An antibody Fv against a DUF2384 domain-containing protein

The starting design is an antibody Fv whose heavy chain (HC) and light chain (LC) sit against helices and loops of a DUF2384 domain-containing protein from Alphaproteobacteria. All structures and effects on binding described here are computed, not measured.

Target: MPHDPMPEDHASLAEPALRLFFKIATLWSMTEAEQFGALGISSQTTLQHWRTGRMYGFGEDQLQRVSYVLGIYKAINTLLPDPIRADQWIRRPNSAPLFRGRSAIDLIASGSLTDLAAVRHYLDAQLER

Starting design: VH: QVQLVQSGAEVKKPGASVKVSCKASGYTFDGYAMHWVRQAPGQRPEWMGWIGDDSGLIKYSQKFQDRVNLTRDTSASTVFMELINLRFEDTAIYYCIRLGKDGPWGQGTLVTVSS VL: EIVLTQSPLSLPVTLGQPASISCRSSQDLLDSDGNNYLNWFQQRPGQSPRRLIYKASNRDSGVPDRFSGSGSGTDFTLRISRVEAEDIGVYYCMQSLEFPFTFGQGTRLEIK

Residues are numbered sequentially along each chain, without an antibody numbering scheme; binder residues carry HC or LC, and all others belong to the target. In CDR-H2, HC Trp50 rests on Leu79, HC Leu57 lies against Leu80, Trp89 and Gln126, and HC Asp53 hydrogen-bonds to Tyr122 and Gln126. HC Arg98 forms a salt bridge with Glu128. LC Asp31 pairs with Lys74 and Arg129, and LC Tyr37, Ser96 and Leu97 also gather around that arginine. Each step mutates the best design so far, the incumbent, and is compared with it.

The first step, HC S55D in CDR-H2, is predicted to stabilize the complex and becomes the incumbent. Serine and aspartate both only graze Arg92, and HC Asp53 loses a hydrogen bond to Tyr122. A negative charge near the arginine may help, but the direct contacts do not explain the gain.

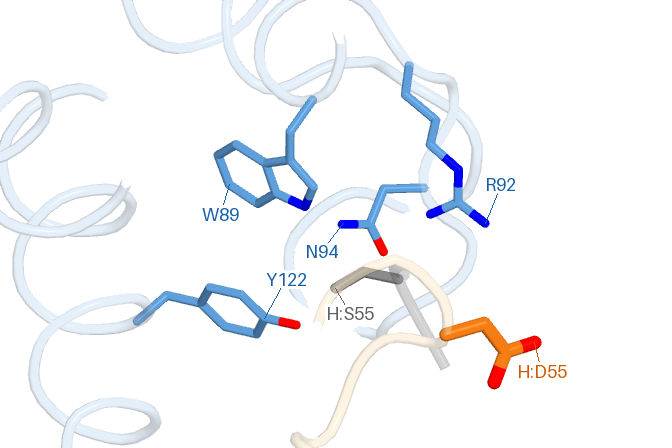
HC S55D near Trp89, Arg92, Asn94 and Tyr122, with the old side chain gray, the new one orange and target residues blue. In every panel, a dashed line is a polar contact in that particular model; the description keeps to bonds found in a majority of the models.

LC D31V in CDR-L1 is predicted to diminish binding severely. The aspartate bridges Lys74 and Arg129, whereas the valine variant has no reliable pose. Removing the countercharge between two basic side chains is the likely cost.

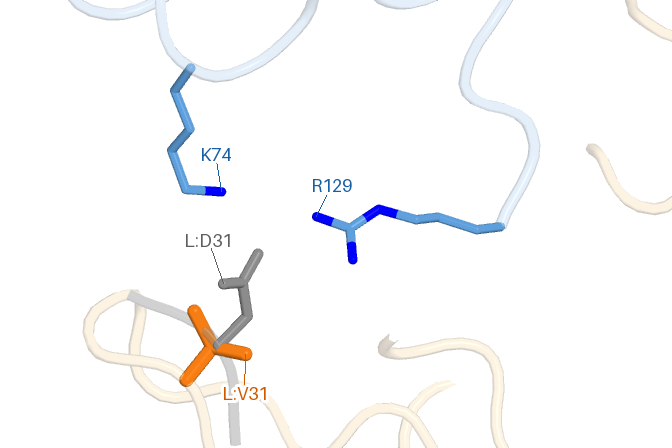
LC D31V overlaid on the incumbent's pose, with Lys74 and Arg129.

With LC Y37I, also in CDR-L1, predicted binding is far weaker. The tyrosine lies against Arg129, and with isoleucine the Fv cannot be placed with confidence. An aromatic ring offers arginine a flat, electron-rich face that a branched aliphatic group lacks.

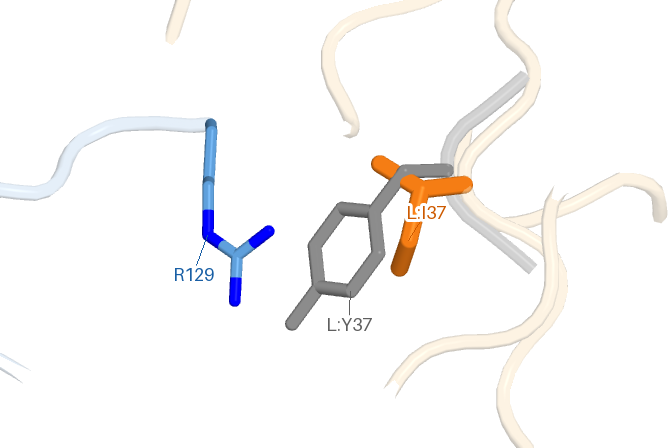
LC Y37I overlaid on the incumbent's pose, with Arg129.

LC S32R is predicted to be strongly deleterious. This CDR-L1 serine just brushes Lys74, and the arginine variant finds no dependable binding mode. A bulky cation here may repel the lysine or disturb the salt bridges of neighboring LC Asp31.

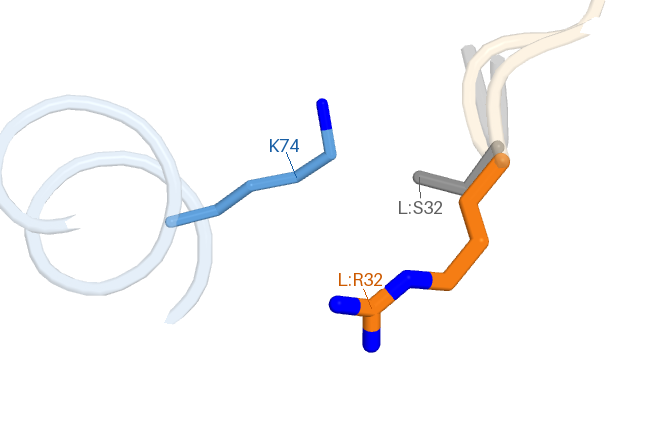
LC S32R overlaid on the incumbent's pose, with Lys74.

HC I58F in CDR-H2 is predicted to destabilize the complex. Isoleucine skims Leu80 and Arg85, while phenylalanine packs against Pro81 and Arg85 and makes a main-chain hydrogen bond with Leu79. HC Asp55 gains bonds to Trp89 and Tyr122, but HC Ala33 and Asp53 lose contacts with Gln126, and HC Asp54 its bond to Trp89. The ring seems to win its packing by shifting the loop.

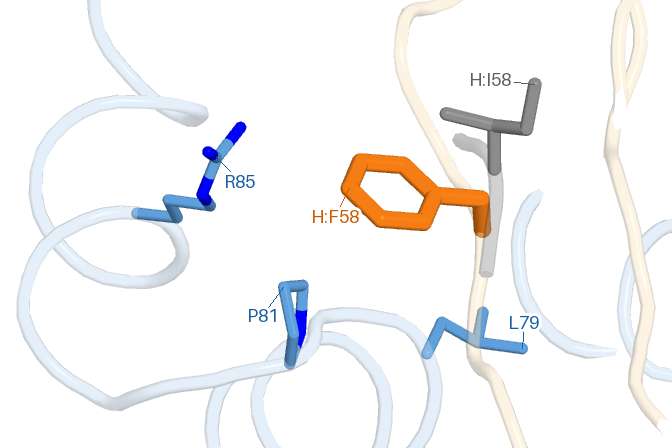
HC I58F with Leu79, Pro81 and Arg85.

HC D54G is predicted to be beneficial and is carried forward. The aspartate has a salt bridge with Arg92 and hydrogen bonds to Trp89 and Asn94; glycine merely brushes Asn94, Ala96 and Tyr122. However, HC Asp53 and Asp55 gain backbone hydrogen bonds to Tyr122 and Trp89, respectively, and HC Asp55 settles against Arg92. Glycine's flexibility may let its CDR-H2 neighbors fit well enough to repay the loss.

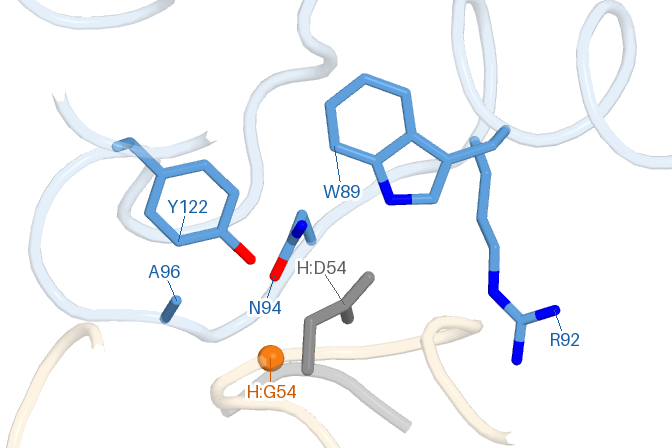
HC D54G with Trp89, Arg92, Asn94, Ala96 and Tyr122.

Predicted binding is much weaker with HC G54Y/G56A. HC Tyr54 only grazes Asn94, and HC Ala56 makes a backbone hydrogen bond to Arg85, which the glycine scarcely reached. The neighboring contacts gained in the previous step disappear, although HC Asp53 bonds to Tyr122 in another way. Lost flexibility at HC 54 would fit, but the two mutations cannot be separated.

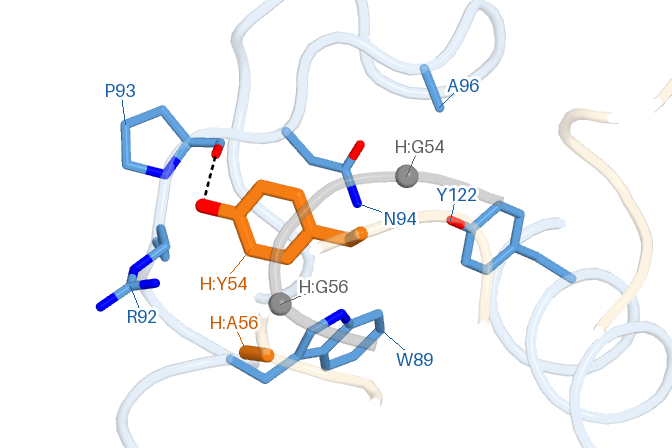
HC G54Y/G56A with Trp89, Arg92, Pro93, Asn94, Ala96 and Tyr122.

HC Y32F/LC S32G is predicted to destabilize the complex greatly. In CDR-H1, tyrosine packs against Ala125 and Glu128, whereas phenylalanine keeps only a glancing contact with Gln126. LC Gly32, like serine, hardly meets Lys74. Backbone hydrogen bonds from HC Gly31 to Gln126 and from LC Ser96 to Arg129 also go. The tyrosine hydroxyl may suit this polar edge, though either mutation could be responsible.

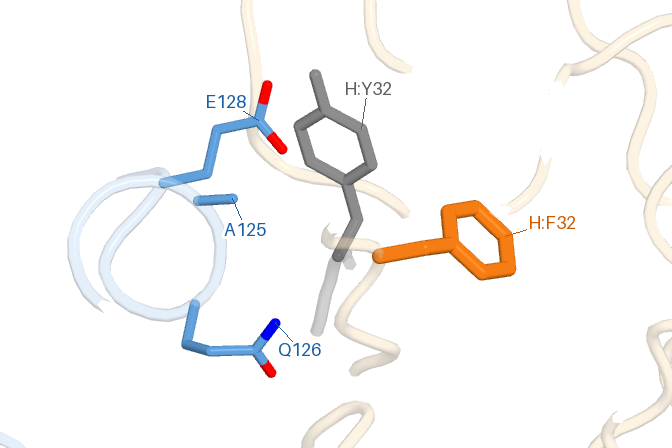
HC Y32F with Ala125, Gln126 and Glu128.

LC Y37V is predicted to be highly deleterious. Like isoleucine, valine replaces the ring lying on Arg129 and leaves no trustworthy pose. Together, the two results suggest that hydrophobicity alone is insufficient and that tyrosine's reach or aromatic face matters.

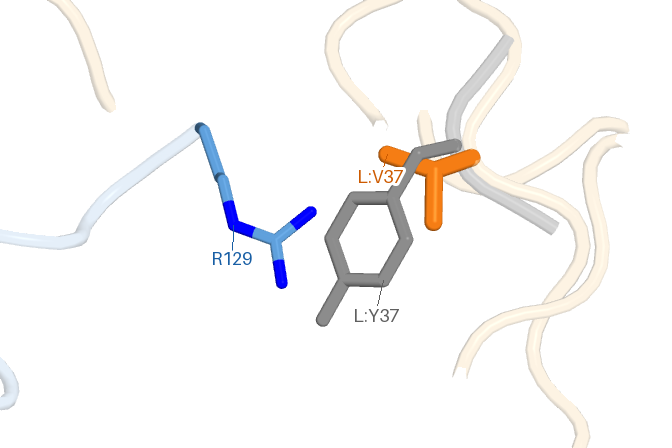
LC Y37V overlaid on the incumbent's pose, with Arg129.

HC D53A/G56Y is predicted to boost binding, giving a new incumbent. Alanine keeps the backbone hydrogen bonds to Tyr122 and Gln126, which need no carboxylate. Where glycine made only marginal contact, HC Tyr56 packs against Trp89 and Arg92, hydrogen-bonds to the Pro93 backbone and bonds to Arg85 through its own main chain. HC Asp55 trades its packing on Arg92 for Ser95. A ring with a polar tip suits this mixed surface, but neither mutation is tested alone.

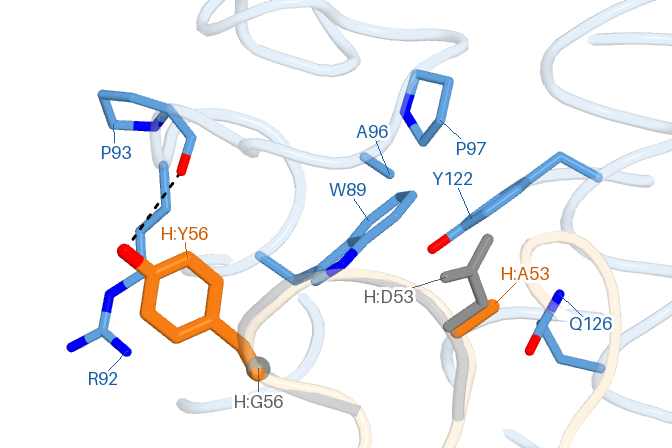
HC D53A/G56Y with Trp89, Arg92, Pro93, Tyr122 and Gln126.

For HC W50V, predicted binding is far weaker. Tryptophan covers Leu79, while valine makes no lasting target contact, and HC Asp55 loses hydrogen bonds to Asn94 and Ser95. The large indole probably both buries the leucine and supports the rest of CDR-H2.

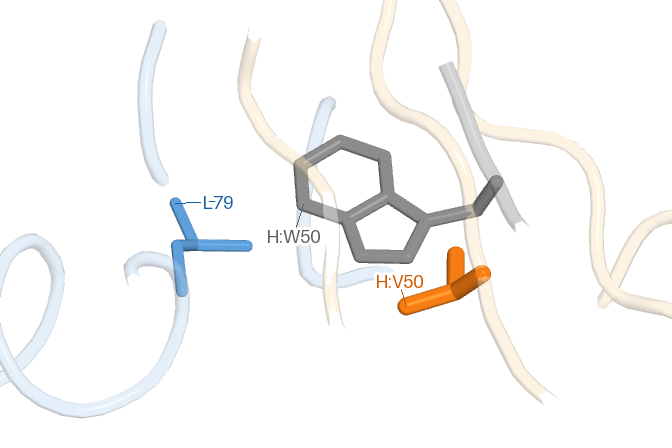
HC W50V with Leu79.

HC L57M is predicted to be neutral, so leucine stays. Leucine contacts Leu80, Trp89, Tyr122 and Gln126; methionine keeps Trp89 and Tyr122 and exchanges the others for Leu79. This largely hydrophobic pocket appears to accept a flexible side chain of similar size.

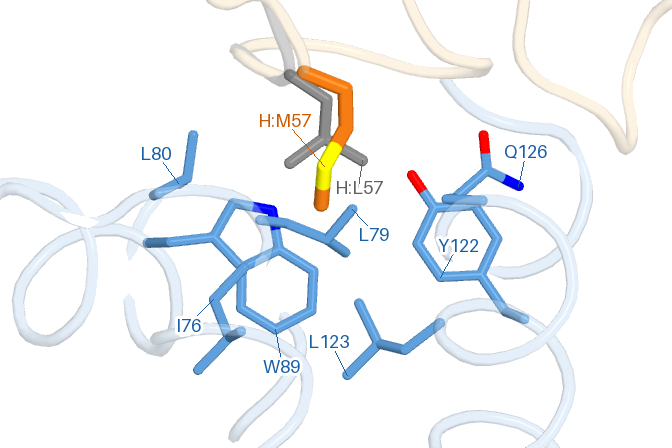
HC L57M with Leu79, Leu80, Trp89, Tyr122 and Gln126.

LC L97Y in CDR-L3 leaves predicted binding about the same and is not kept. Both residues make a backbone hydrogen bond to Arg129, which may explain the tolerance. LC Asp31 loses its salt bridge to Arg129 at no evident net cost, so that particular pairing may be dispensable.

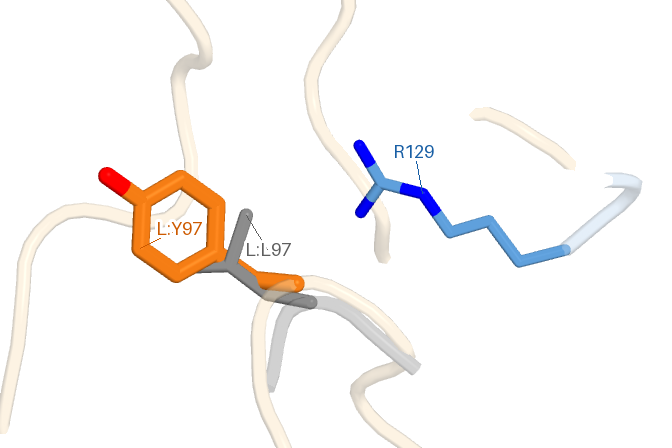
LC L97Y with Arg129.

HC L57V/R98V is predicted to diminish binding drastically. Valine shortens the side chain in the pocket by Trp89 and, in CDR-H3, removes the charge that pairs with Glu128. No convincing pose emerges, and either loss, or both, could be the cause.

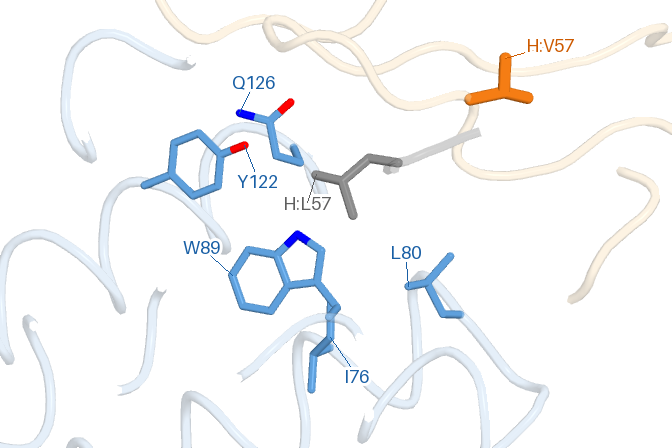
HC L57V overlaid on the incumbent's pose, with Leu80, Trp89, Tyr122 and Gln126.

LC F99H in CDR-L3 is predicted to be deleterious. Phenylalanine rests on Leu79 in the incumbent, but histidine hardly reaches it. The smaller, more polar ring is presumably a poorer cover for an aliphatic side chain.

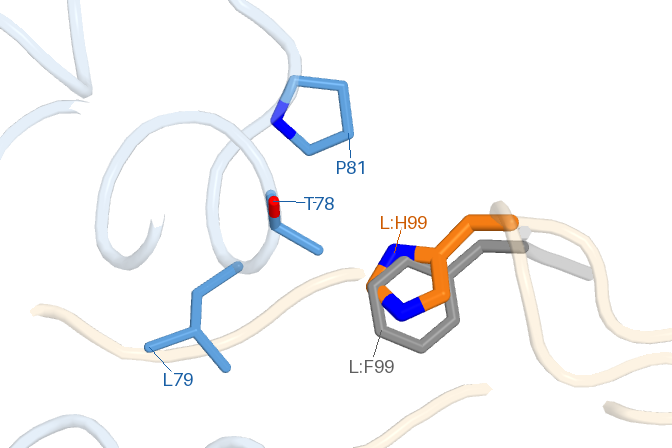
LC F99H with Thr78, Leu79 and Pro81.

HC G52E/Y56K is predicted to destabilize the complex substantially. Glycine only skims Gln126, whereas glutamate hydrogen-bonds to Trp89, Asn94 and Tyr122. Lysine retains just the packing on Arg92, placing like charges together. Although HC Ala33 and Trp50 gain bonds to Gln126, HC Ala53 loses its bond to Tyr122 and HC Asp55 its hold on Asn94. Crowding by the glutamate, loss of the ring, or both may outweigh the new bonds.

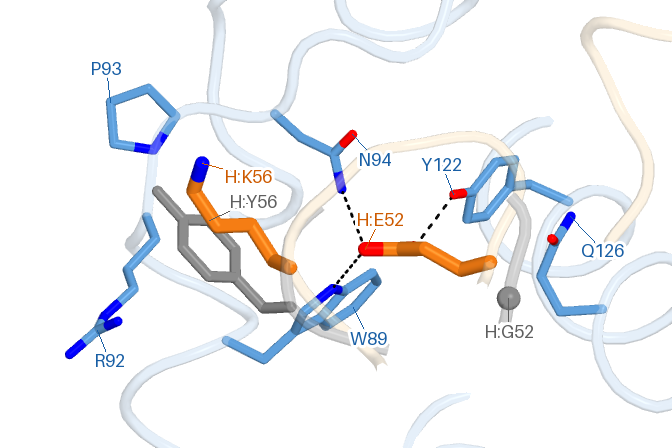
HC G52E/Y56K with Trp89, Arg92, Pro93, Asn94, Tyr122 and Gln126.

With HC L57F, predicted binding is weaker. Phenylalanine keeps leucine's partners and adds Ile76, Leu79 and Leu123, and new hydrogen bonds form to Ala125 and Gln126. Yet HC Asp55 lets go of Asn94, and HC Tyr56 loses its bond to Arg85. Given that methionine is tolerated, the rigid ring may overfill the pocket and displace the loop.

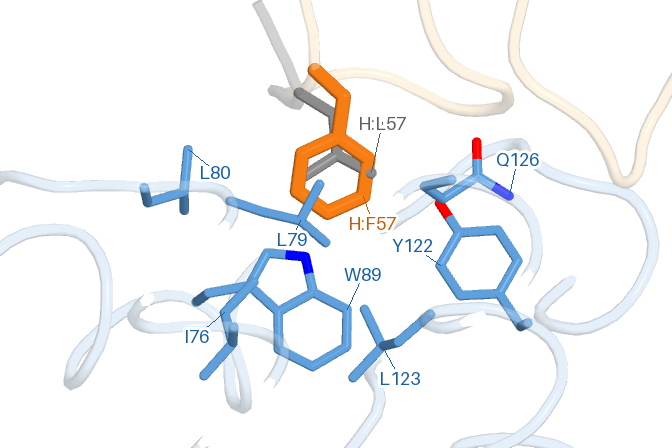
HC L57F with Ile76, Leu79, Leu80, Trp89, Tyr122, Leu123 and Gln126.

The best design overall carries HC D53A/D54G/S55D/G56Y, all in CDR-H2. Its interface is modelled with confidence, and its predicted binding is far stronger than that of the starting design.

Final design: VH: QVQLVQSGAEVKKPGASVKVSCKASGYTFDGYAMHWVRQAPGQRPEWMGWIGAGDYLIKYSQKFQDRVNLTRDTSASTVFMELINLRFEDTAIYYCIRLGKDGPWGQGTLVTVSS VL: EIVLTQSPLSLPVTLGQPASISCRSSQDLLDSDGNNYLNWFQQRPGQSPRRLIYKASNRDSGVPDRFSGSGSGTDFTLRISRVEAEDIGVYYCMQSLEFPFTFGQGTRLEIK

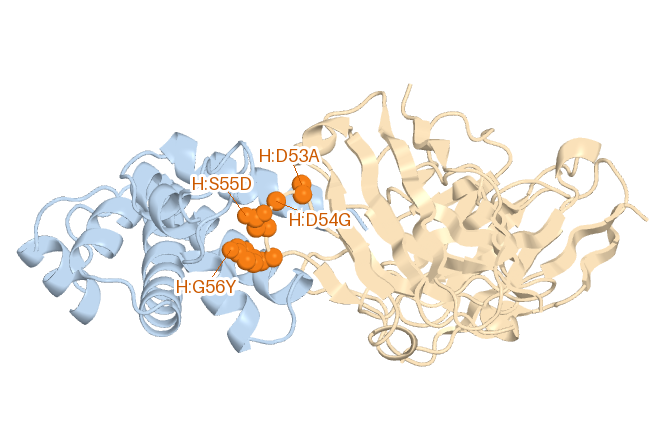
The whole final complex, with the target pale blue, the binder pale orange and the side chains that differ from the start as orange spheres.

Around Lys74 and Arg129, the predictions favor an acid at LC 31 and tyrosine at LC 37, with CDR-L3 supplying backbone hydrogen bonds. Over Leu79 they favor large hydrophobic rings, tryptophan at HC 50 and phenylalanine at LC 99, and in the adjoining pocket leucine or methionine at HC 57. Along the surface formed by Trp89, Arg92 to Ser95 and Tyr122, they favor glycine at HC 54, aspartate at HC 55, and the pairing of alanine at HC 53 with tyrosine at HC 56. HC Tyr32 and Arg98 beside Glu128 seem worth keeping, though each is changed only alongside another mutation.

The predictions disfavor small aliphatic replacements for LC Asp31, LC Tyr37 and HC Trp50, histidine at LC 99, arginine at LC 32, and phenylalanine at HC 57 or 58. On this target, extra contacts at one position appear to count for little when they unseat the rest of CDR-H2.